# Editing a minibinder against a phycobilisome protein

The target is a phycobilisome protein from Bacillales, or possibly one domain of it.

Target sequence: MISVMQYYPIIEEVVKGIYAAYPELLEKYGERGKQKCFEDNQHHFAHLETAYLLRNAKVFTDYALWLNNILVNHGMKTDHLLDNFRRIEQAIRGRISPPEKEAAFLFYLQEAQQLLQQLHSDRSSFG

Starting binder sequence: GITLLEIILVANIFELTEKQFKILLKVFLGDEDSKNVSKKDIKDLIEFLERRFDEKEDYFKDDFGFSSGRPKDSKEAAKEIIKRLKEKL

Computed backbone of the complex, before any changes:
């Protein structure tokens, strides 16, 4: 159903960028943490693919809010998820076929980032 | 009830085909009447899910706390999906 193997070169690029910007992540979480970052990006693309299949942006934005809640509850910052999505957005430009699918992925990522930025800015707890 | 997020988690981790994914959508989130999905298709999907469930034993033991796959949540969702599919037979 959802093959994300086609995105592995993009995911490698994104993960390298994250660890270049946040080198302390390797020290804090080791190589296992880097492997998990790669796996998380596989899930990001799986949810982008599903959102496109169903033509429903809420598929991706609900995923983003759900994941952010998990990350924050484990001491991670929303900024890290926002940075990850921004890097995906930059890395996919010109690399997704057909162009309609690329536009959809960009839209889903932008919508998710908007929601996360509002949540982060408000500093409120969600129950 | 089974949520769309739970269906997507299982579909991704178990590597369901598009046909299999659409069967889940139809049974749990689509038509009020699942008569449009054959009992053979449901039986085949249960068999596939049970095989994948056994294959994912090591994945479900993964206790890395902030993985977006959420091995524990996906395990419970898969068990519930299988249970409810069997109830449709």
């Amino acid at each position: 159903m959802i093959s994300v193997m086609q995105y592995y070169p993009i995911i490698e690029e994104v993960v390298k960028g994250i660890y270049a910007a946040y080198p302390e992540l390797l020290e804090k979480y080791g190589e296992r943490g880097k492997q998990k970052c790669f796996e998380d990006n596989q899930h990001h693309f799986a949810h982008l693919e599903t959102a496109y299949l169903l033509r429903n942006a809420k598929v991706f934005t609900d995923y983003a809010l759900w994941l952010n809640n998990i990350l924050v509850n484990h001491g991670m910052k929303t900024d890290h998820l926002l940075d990850n999505f921004r890097r995906i957005e930059q890395a996919i430009r010109g690399r997704i076929s057909p162009p309609e699918k690329e536009a959809a992925f960009l839209f889903y990522l932008q919508e998710a980032q908007q929601l996360l930025q509002q949540l982060h800015s408000d500093r409120s707890s969600f129950g | 009830g089974i949520t769309l997020l739970e269906i997507i988690l299982v579909a991704n981790i178990f590597e369901l085909t598009e046909k299999q994914f659409k069967i889940l959508l139809k049974v749990f989130l689509g038509d009020e009447d699942s008569k449009n999905v054959s009992k053979k298709d449901i039986k085949d999907l249960i068999e596939f899910l049970e095989r994948r469930f056994d294959e994912k034993e090591d994945y479900f033991k993964d206790d890395f706390g902030f993985s977006s796959g959420r091995p524990k949540d996906s395990k419970e969702a898969a068990k519930e999906i299988i249970k409810r599919l069997k109830e449709k037979l």

All structures and verdicts on binding here come from prediction, not measurement.

Variant 1. The binder receives Phe21Trp, Phe64Pro and Phe66Ile. Originally, Phe21 touches target Met1, Thr50 and Leu53; Phe64 touches target Arg32, Gly33 and Lys36; and Phe66 touches target Tyr29, Leu71 and His74. Predicted affinity falls steeply, and no reliable complex emerges. Reshaping three aromatic contacts at once probably spoils the fit. Edits carry forward only when they improve the prediction, so the starting binder remains the best design so far.

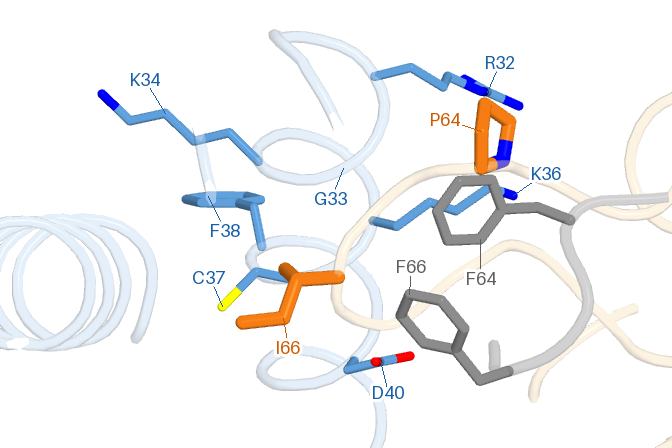
Phe66Ile and Phe64Pro are overlaid on the earlier pose near target Arg32, Lys36 and Cys37, with old side chains gray, new ones orange and target residues blue. Only one of the repeated predictions is pictured each time, with dashes for its possible hydrogen bonds; the description keeps to bonds found in a majority of the models.

Variant 2. Ile8His changes a first-helix residue resting against target His47 and Thr50, and Ser67Lys changes a loop residue that grazes target Lys36 and Asp40. The modelled interaction gets much weaker, leaving the binder's placement uncertain. Histidine may fit poorly in isoleucine's space, or the lysine may repel target Lys36.

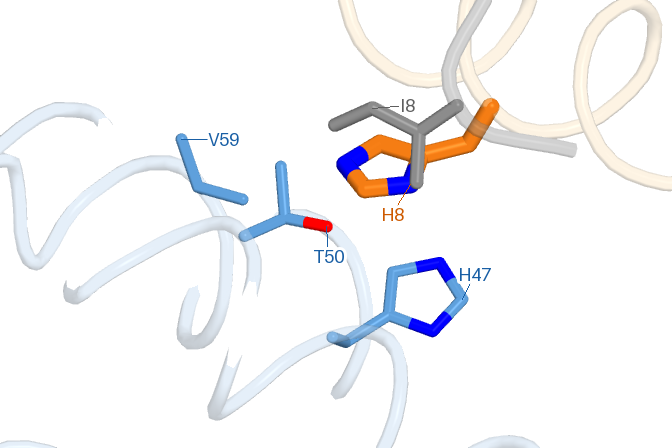
Ile8His is shown with target His47, Thr50 and Val59.

Variant 3. Ile13Phe, Leu25Tyr and Arg70Glu come together. Ile13 contacts target His43, Leu25 brushes target Leu54, and Arg70 lies against target Trp66 and Ile70. The combination is predicted to be deleterious. The binder shifts, with Phe13 still on His43 and Tyr25 lacking a stable partner. Glu70 reaches target His43 and Trp66 but sits near the negative charge of target Asp40, so repulsion may contribute.

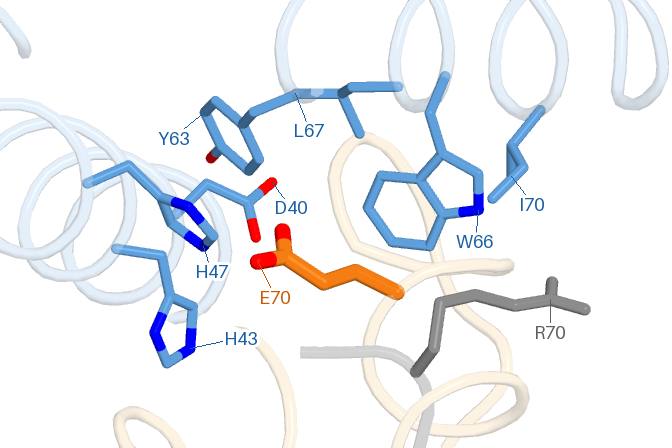
Arg70Glu appears among target Asp40, His43, Trp66 and Ile70.

Variant 4. Leu5Ala and Phe64Val shrink two side chains, the first touching target Trp66 and the second target Arg32, Gly33 and Lys36. Predicted affinity falls. Ala5 meets target Tyr63 and Trp66 and makes a backbone hydrogen bond to target His47, while Val64 trades Gly33 for target Tyr29. These gains may not repay the smaller nonpolar surface, or the lost hydrogen bond from binder Gly65 to target His74.

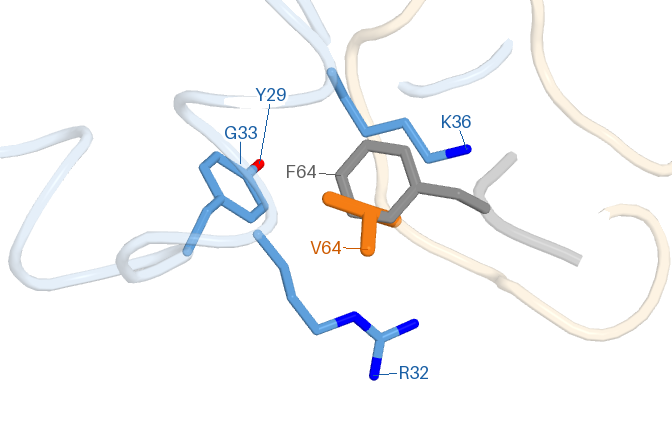
Phe64Val is drawn beside target Tyr29, Arg32, Gly33 and Lys36.

Variant 5. The edits are Ile8Tyr and Ser68Tyr. Ile8 sits on target His47 and Thr50, while Ser68 hydrogen-bonds to target Asp40 and nestles against target His43, Tyr63 and Leu67. This is expected to be a far weaker binder, and it has no dependable bound arrangement. Either ring could be too bulky for the space it inherits.

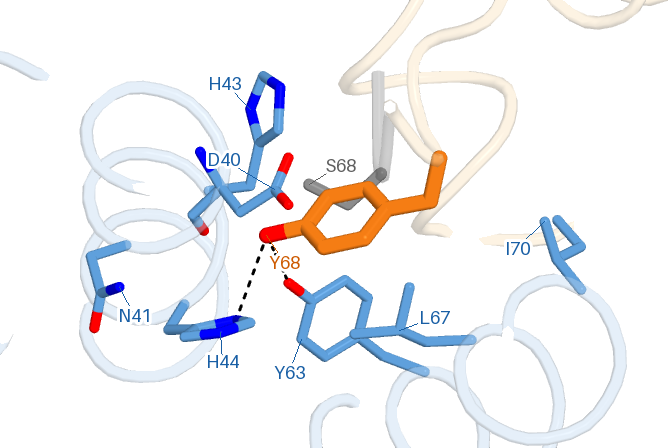
Ser68Tyr is shown among target Asp40, His43, Tyr63 and Leu67.

Variant 6. Glu18Arg reverses a charge in the binder's second helix, where glutamate only skims target Met1 and Leu53. The variant is inferior by the score. Arg18 settles against Leu53, but the binder moves: its Phe21 leaves that leucine, and its Asp62 loses a salt bridge to target Lys36. The local gain seems to cost more elsewhere than it earns.

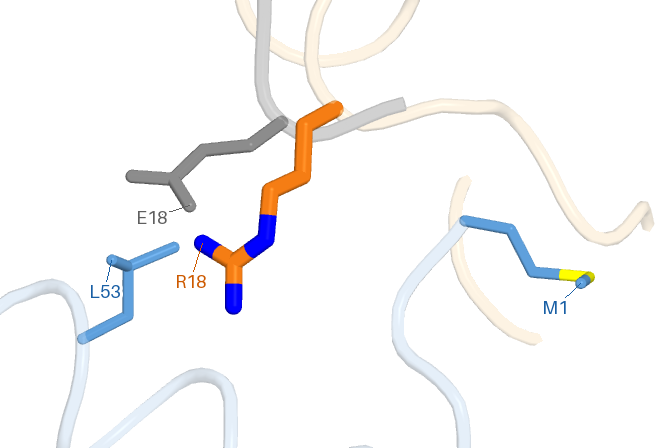
Glu18Arg appears next to target Met1 and Leu53.

Variant 7. Ile8Leu, alone, moves a branch in the side chain that contacts target His47 and Thr50. Predicted affinity drops sharply, and the binder can no longer be placed reliably. Since the two residues match in size and are similarly hydrophobic, this site probably depends on isoleucine's exact shape. That also fits the results with histidine and tyrosine.

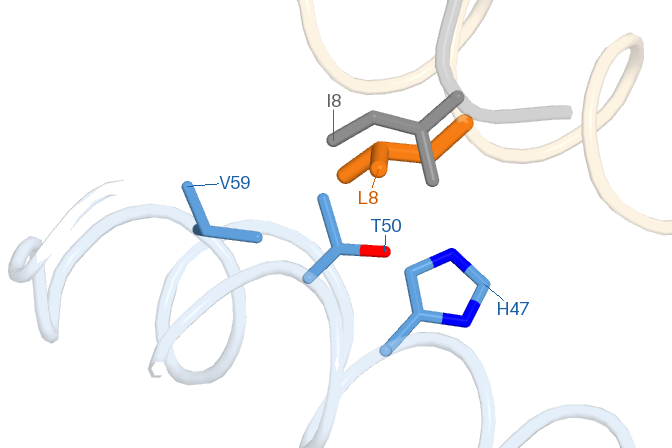
Ile8Leu is drawn with target His47, Thr50 and Val59.

Variant 8. Asp62Phe is paired with Arg70Lys. Asp62 forms salt bridges with target Arg32 and Lys36, and Arg70 leans on target Trp66 and Ile70. The pair is predicted to be strongly deleterious, with no trustworthy contacts to inspect. Phenylalanine cannot balance the target's two positive charges, which is a plausible cause, though the shorter lysine may also matter.

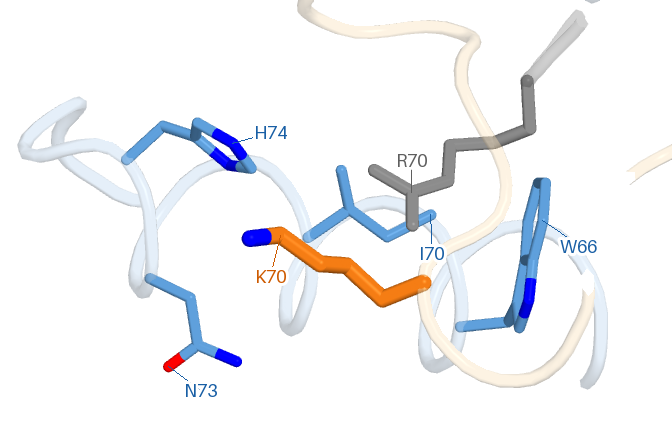
Arg70Lys is overlaid on the earlier pose near target Trp66, Ile70 and His74.

Variant 9. This variant combines Leu9Gly, Phe21Tyr and Tyr59Phe. Leu9 touches target Trp66, Phe21 touches target Met1, Thr50 and Leu53, and Tyr59 has a glancing contact with target His43. The modelled interaction weakens greatly, and its geometry is unresolved. Glycine removes a hydrophobic side chain and tends to loosen helices, making it a reasonable but unproven suspect.

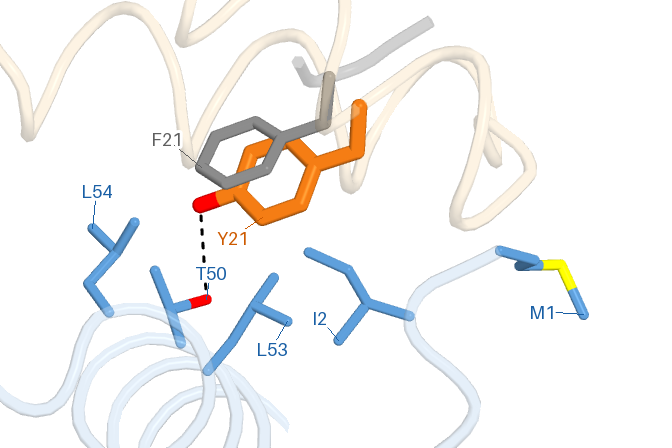
Phe21Tyr is shown beside target Met1, Thr50, Leu53 and Leu54.

Variant 10. Leu4Met and Leu5Met replace leucines on target Leu54 and Trp66, respectively, while Phe64His replaces the ring beside target Arg32, Gly33 and Lys36. A weaker binder is expected. The methionines keep those partners, and Met5 adds target Asp62 and Tyr63. His64 hydrogen-bonds to Arg32 but lets go of Gly33 and Lys36, suggesting that phenylalanine's broad coverage is worth more than the polar bond.

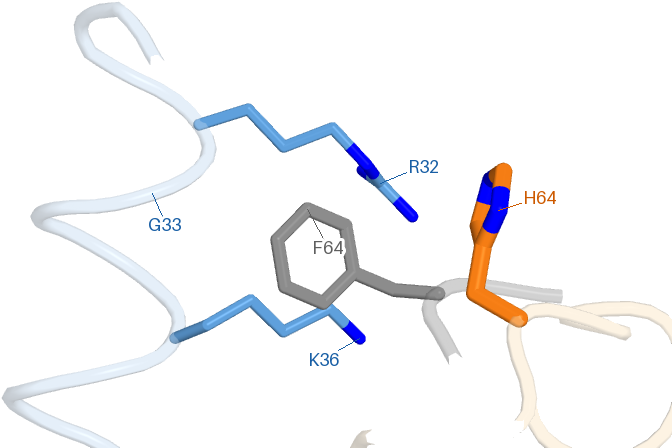
Phe64His appears with target Arg32, Gly33 and Lys36.

Variant 11. Leu4Ile, Ile8Tyr and Leu25Val are made together. Leu4 and, more faintly, Leu25 touch target Leu54, while Ile8 meets target His47 and Thr50. By the score, the result is far inferior, and no convincing complex forms. Every replacement of Ile8 has ended this way, so the tyrosine is the likeliest cause.

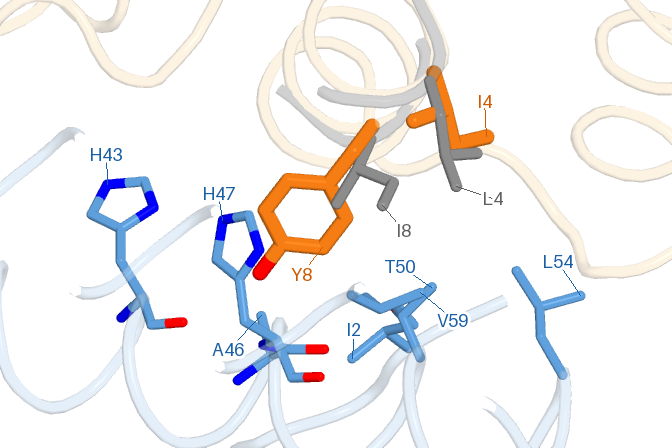
Ile8Tyr and Leu4Ile are overlaid on the earlier pose by target His47, Thr50, Leu54 and Val59.

Variant 12. Glu18Lys alters a light contact with target Met1 and Leu53, and Ser68Lys replaces the serine hydrogen-bonded to target Asp40. Predicted affinity declines. Lys18 only grazes Met1, and Lys68 lies against target His74, while binder Arg70 pairs with Asp40. Binder Phe21 also loses Met1. As with Glu18Arg, a positive charge at position 18 may unsettle nearby packing.

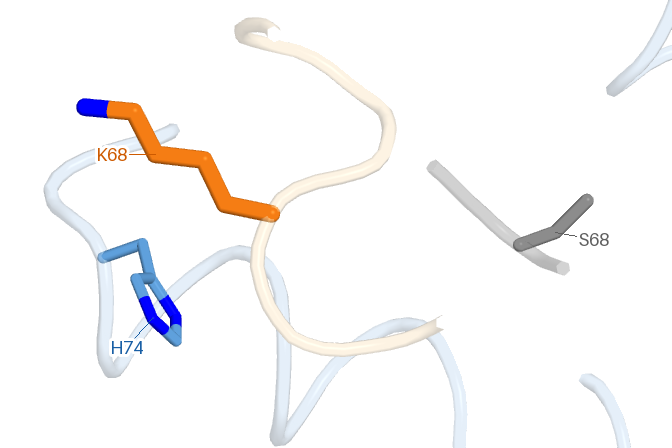
Ser68Lys is shown near target His74, with the old binder overlaid on the new pose.

Variant 13. Leu9Tyr changes a contact with target Trp66, and Asp62Met changes the partner of target Arg32 and Lys36. The modelled interaction becomes far weaker, with no well-defined binding position. Like phenylalanine before it, methionine cannot form those salt bridges. Tyrosine might also crowd Trp66, and the two effects cannot be separated.

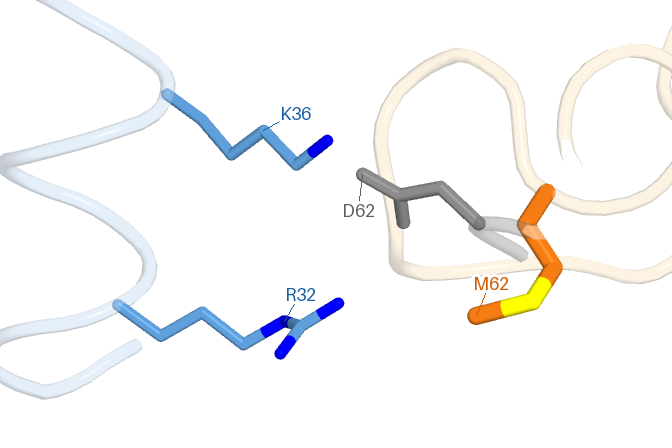
Asp62Met is drawn with target Arg32 and Lys36.

Variant 14. Glu6Lys and Glu18Lys reverse two charges. Glu6 has no lasting target contact, and Glu18 just reaches target Met1 and Leu53. The edits are predicted to be deleterious. Neither lysine gains a partner, and the binder shifts, breaking the links from its Asp62 to target Lys36 and its Gly65 to target His74. Local contacts do not explain these distant losses.

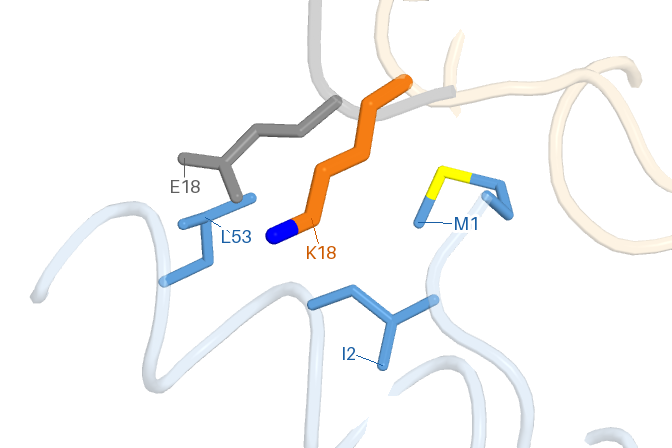
Glu18Lys appears near target Met1, Ile2 and Leu53.

Variant 15. Gly65Pro edits a loop residue whose backbone hydrogen-bonds to target His74. Predicted affinity rises greatly, making this the best design so far. Pro65 itself only brushes target Tyr29, but its neighbors rearrange: binder Ser68 switches its hydrogen bonding from target Asp40 to His74, and binder Arg70 forms a salt bridge with Asp40. That bridge also appears in variant 12, so it seems insufficient alone. Proline restricts backbone motion and probably holds the loop in a favorable shape.

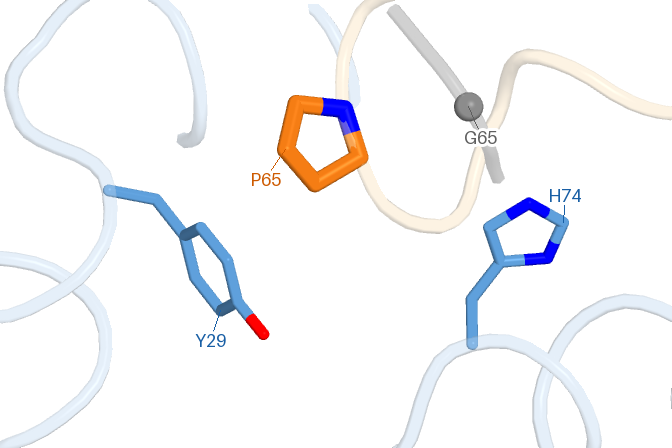
Gly65Pro is shown with target Tyr29 and His74.

Variant 16. Phe21Lys, Ser68Asn and Asp73Thr are added to the Pro65 design. There, Phe21 touches target Met1, Thr50 and Leu54, Ser68 hydrogen-bonds to target His74, and Asp73 hydrogen-bonds to target Trp66. The variant is expected to bind much more weakly, and its placement is unreliable. A charged lysine on a largely nonpolar patch is probably costly, and either hydrogen bond could suffer too.

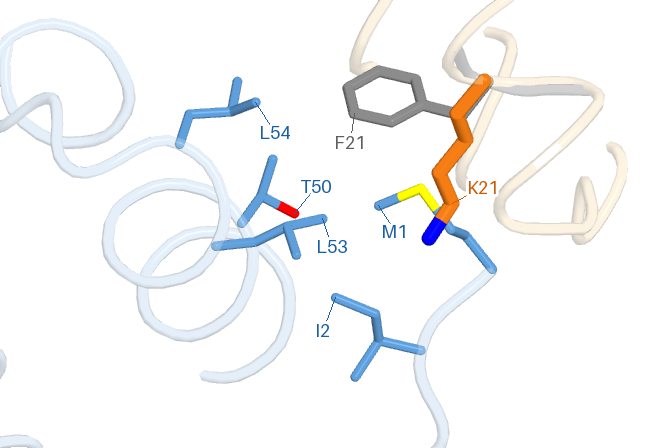
Phe21Lys is overlaid on the earlier pose beside target Met1, Thr50 and Leu54.

Variant 17. Glu15Gly and Phe21Leu are tried on the same Pro65 design. Loop residue Glu15 skims target Met1, and Phe21 covers target Met1, Thr50 and Leu54. The modelled interaction gets stronger, and both edits are kept. Gly15 still skims Met1, while Leu21 retains only Leu54. Binder Asn12 gains a backbone hydrogen bond with Met1, and binder Leu4 and Glu18 reach target Lys58 and Leu53, respectively. A smaller hydrophobic residue, a more flexible loop, or both may let the helices seat better.

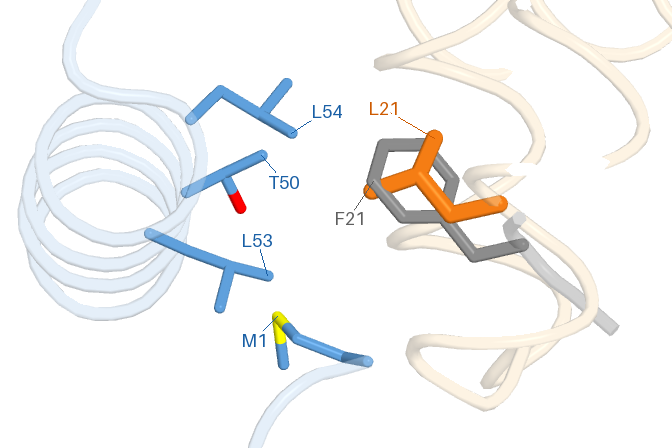
Phe21Leu is drawn among target Met1, Thr50, Leu53 and Leu54.

Variant 18. Leu4Asn puts a polar amide where leucine now rests against target Lys58 and Val59. It is inferior by the score to the best design so far. Asn4 finds no consistent partner, so the loss of leucine's nonpolar contact is the likely reason, and Leu4 stays.

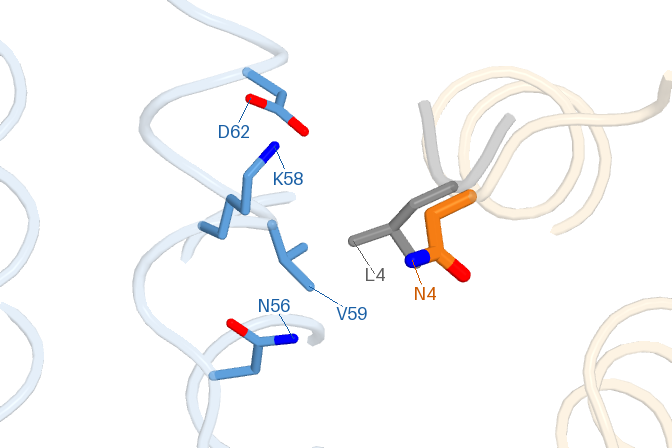
Leu4Asn appears with target Asn56, Lys58, Val59 and Asp62.

Variant 19. Glu6Gln, Ser68Ala and Arg70Phe are combined. Glu6 lacks a regular target partner, and Ser68 hydrogen-bonds to target His74. Arg70 forms a salt bridge with target Asp40, hydrogen-bonds to target Tyr63 and touches target His43 and Trp66. The set is predicted to be beneficial and is kept. Gln6 and Ala68 make no persistent contacts, but Phe70 nests among target His43, Tyr63, Trp66 and Leu67, and binder Phe66 gains target Cys37 and Asp40. Burying a ring in this largely aromatic pocket plausibly outweighs the lost polar bonds, although no variant isolates that edit.

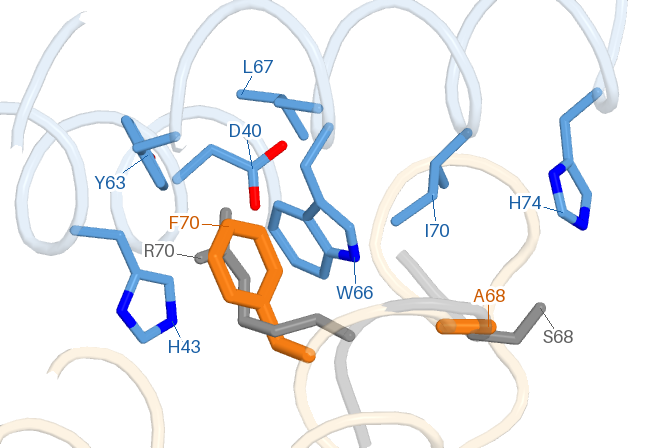
Arg70Phe and Ser68Ala are shown with target Asp40, His43, Tyr63, Trp66, Leu67 and His74.

The best design overall is variant 19, which carries Glu6Gln, Glu15Gly, Phe21Leu, Gly65Pro, Ser68Ala and Arg70Phe. Its interface is modelled with confidence, and it is expected to be a far stronger binder than the starting design.

Final binder sequence: GITLLQIILVANIFGLTEKQLKILLKVFLGDEDSKNVSKKDIKDLIEFLERRFDEKEDYFKDDFPFSAGFPKDSKEAAKEIIKRLKEKL

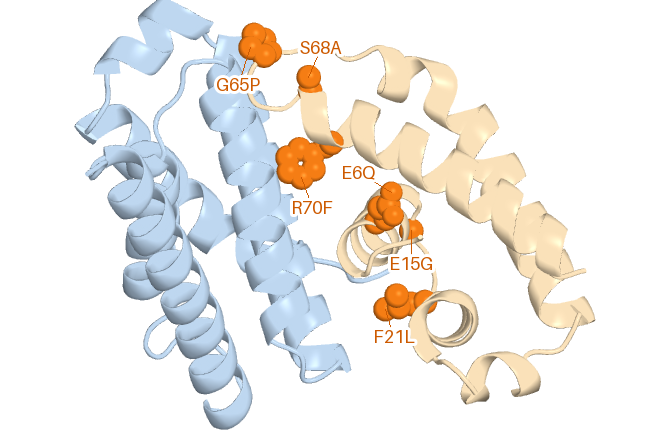
The final complex has the target in pale blue and the binder in pale orange, with side chains that differ from the start as orange spheres.

The predictions favor a binder whose first two helices present a closely fitted hydrophobic face. They call for isoleucine at position 8, against target His47, Thr50 and Val59, where even leucine fares badly. Leucine suits position 4, by target Lys58 and Val59, positions 5 and 9, on target Trp66, and positions 21 and 25, on target Leu54.

In the binder's loop, they favor a negative charge at 62 facing target Arg32 and Lys36, and phenylalanines at 64 and 66 against target Tyr29, Gly33 and Lys36. Proline at 65 is the only improvement traced to a single edit. Beyond the loop, the preferred combination is a small residue at 68 with phenylalanine at 70, while Asp73 hydrogen-bonds to target Trp66.

The predictions argue most directly against replacing binder Ile8, or placing asparagine at 4 or arginine at 18. Less certainly, because those edits came in groups, they discourage removing the charge at 62, shrinking 64, enlarging 68, putting lysine or a larger ring at 21, and bringing an acid at 70 close to target Asp40.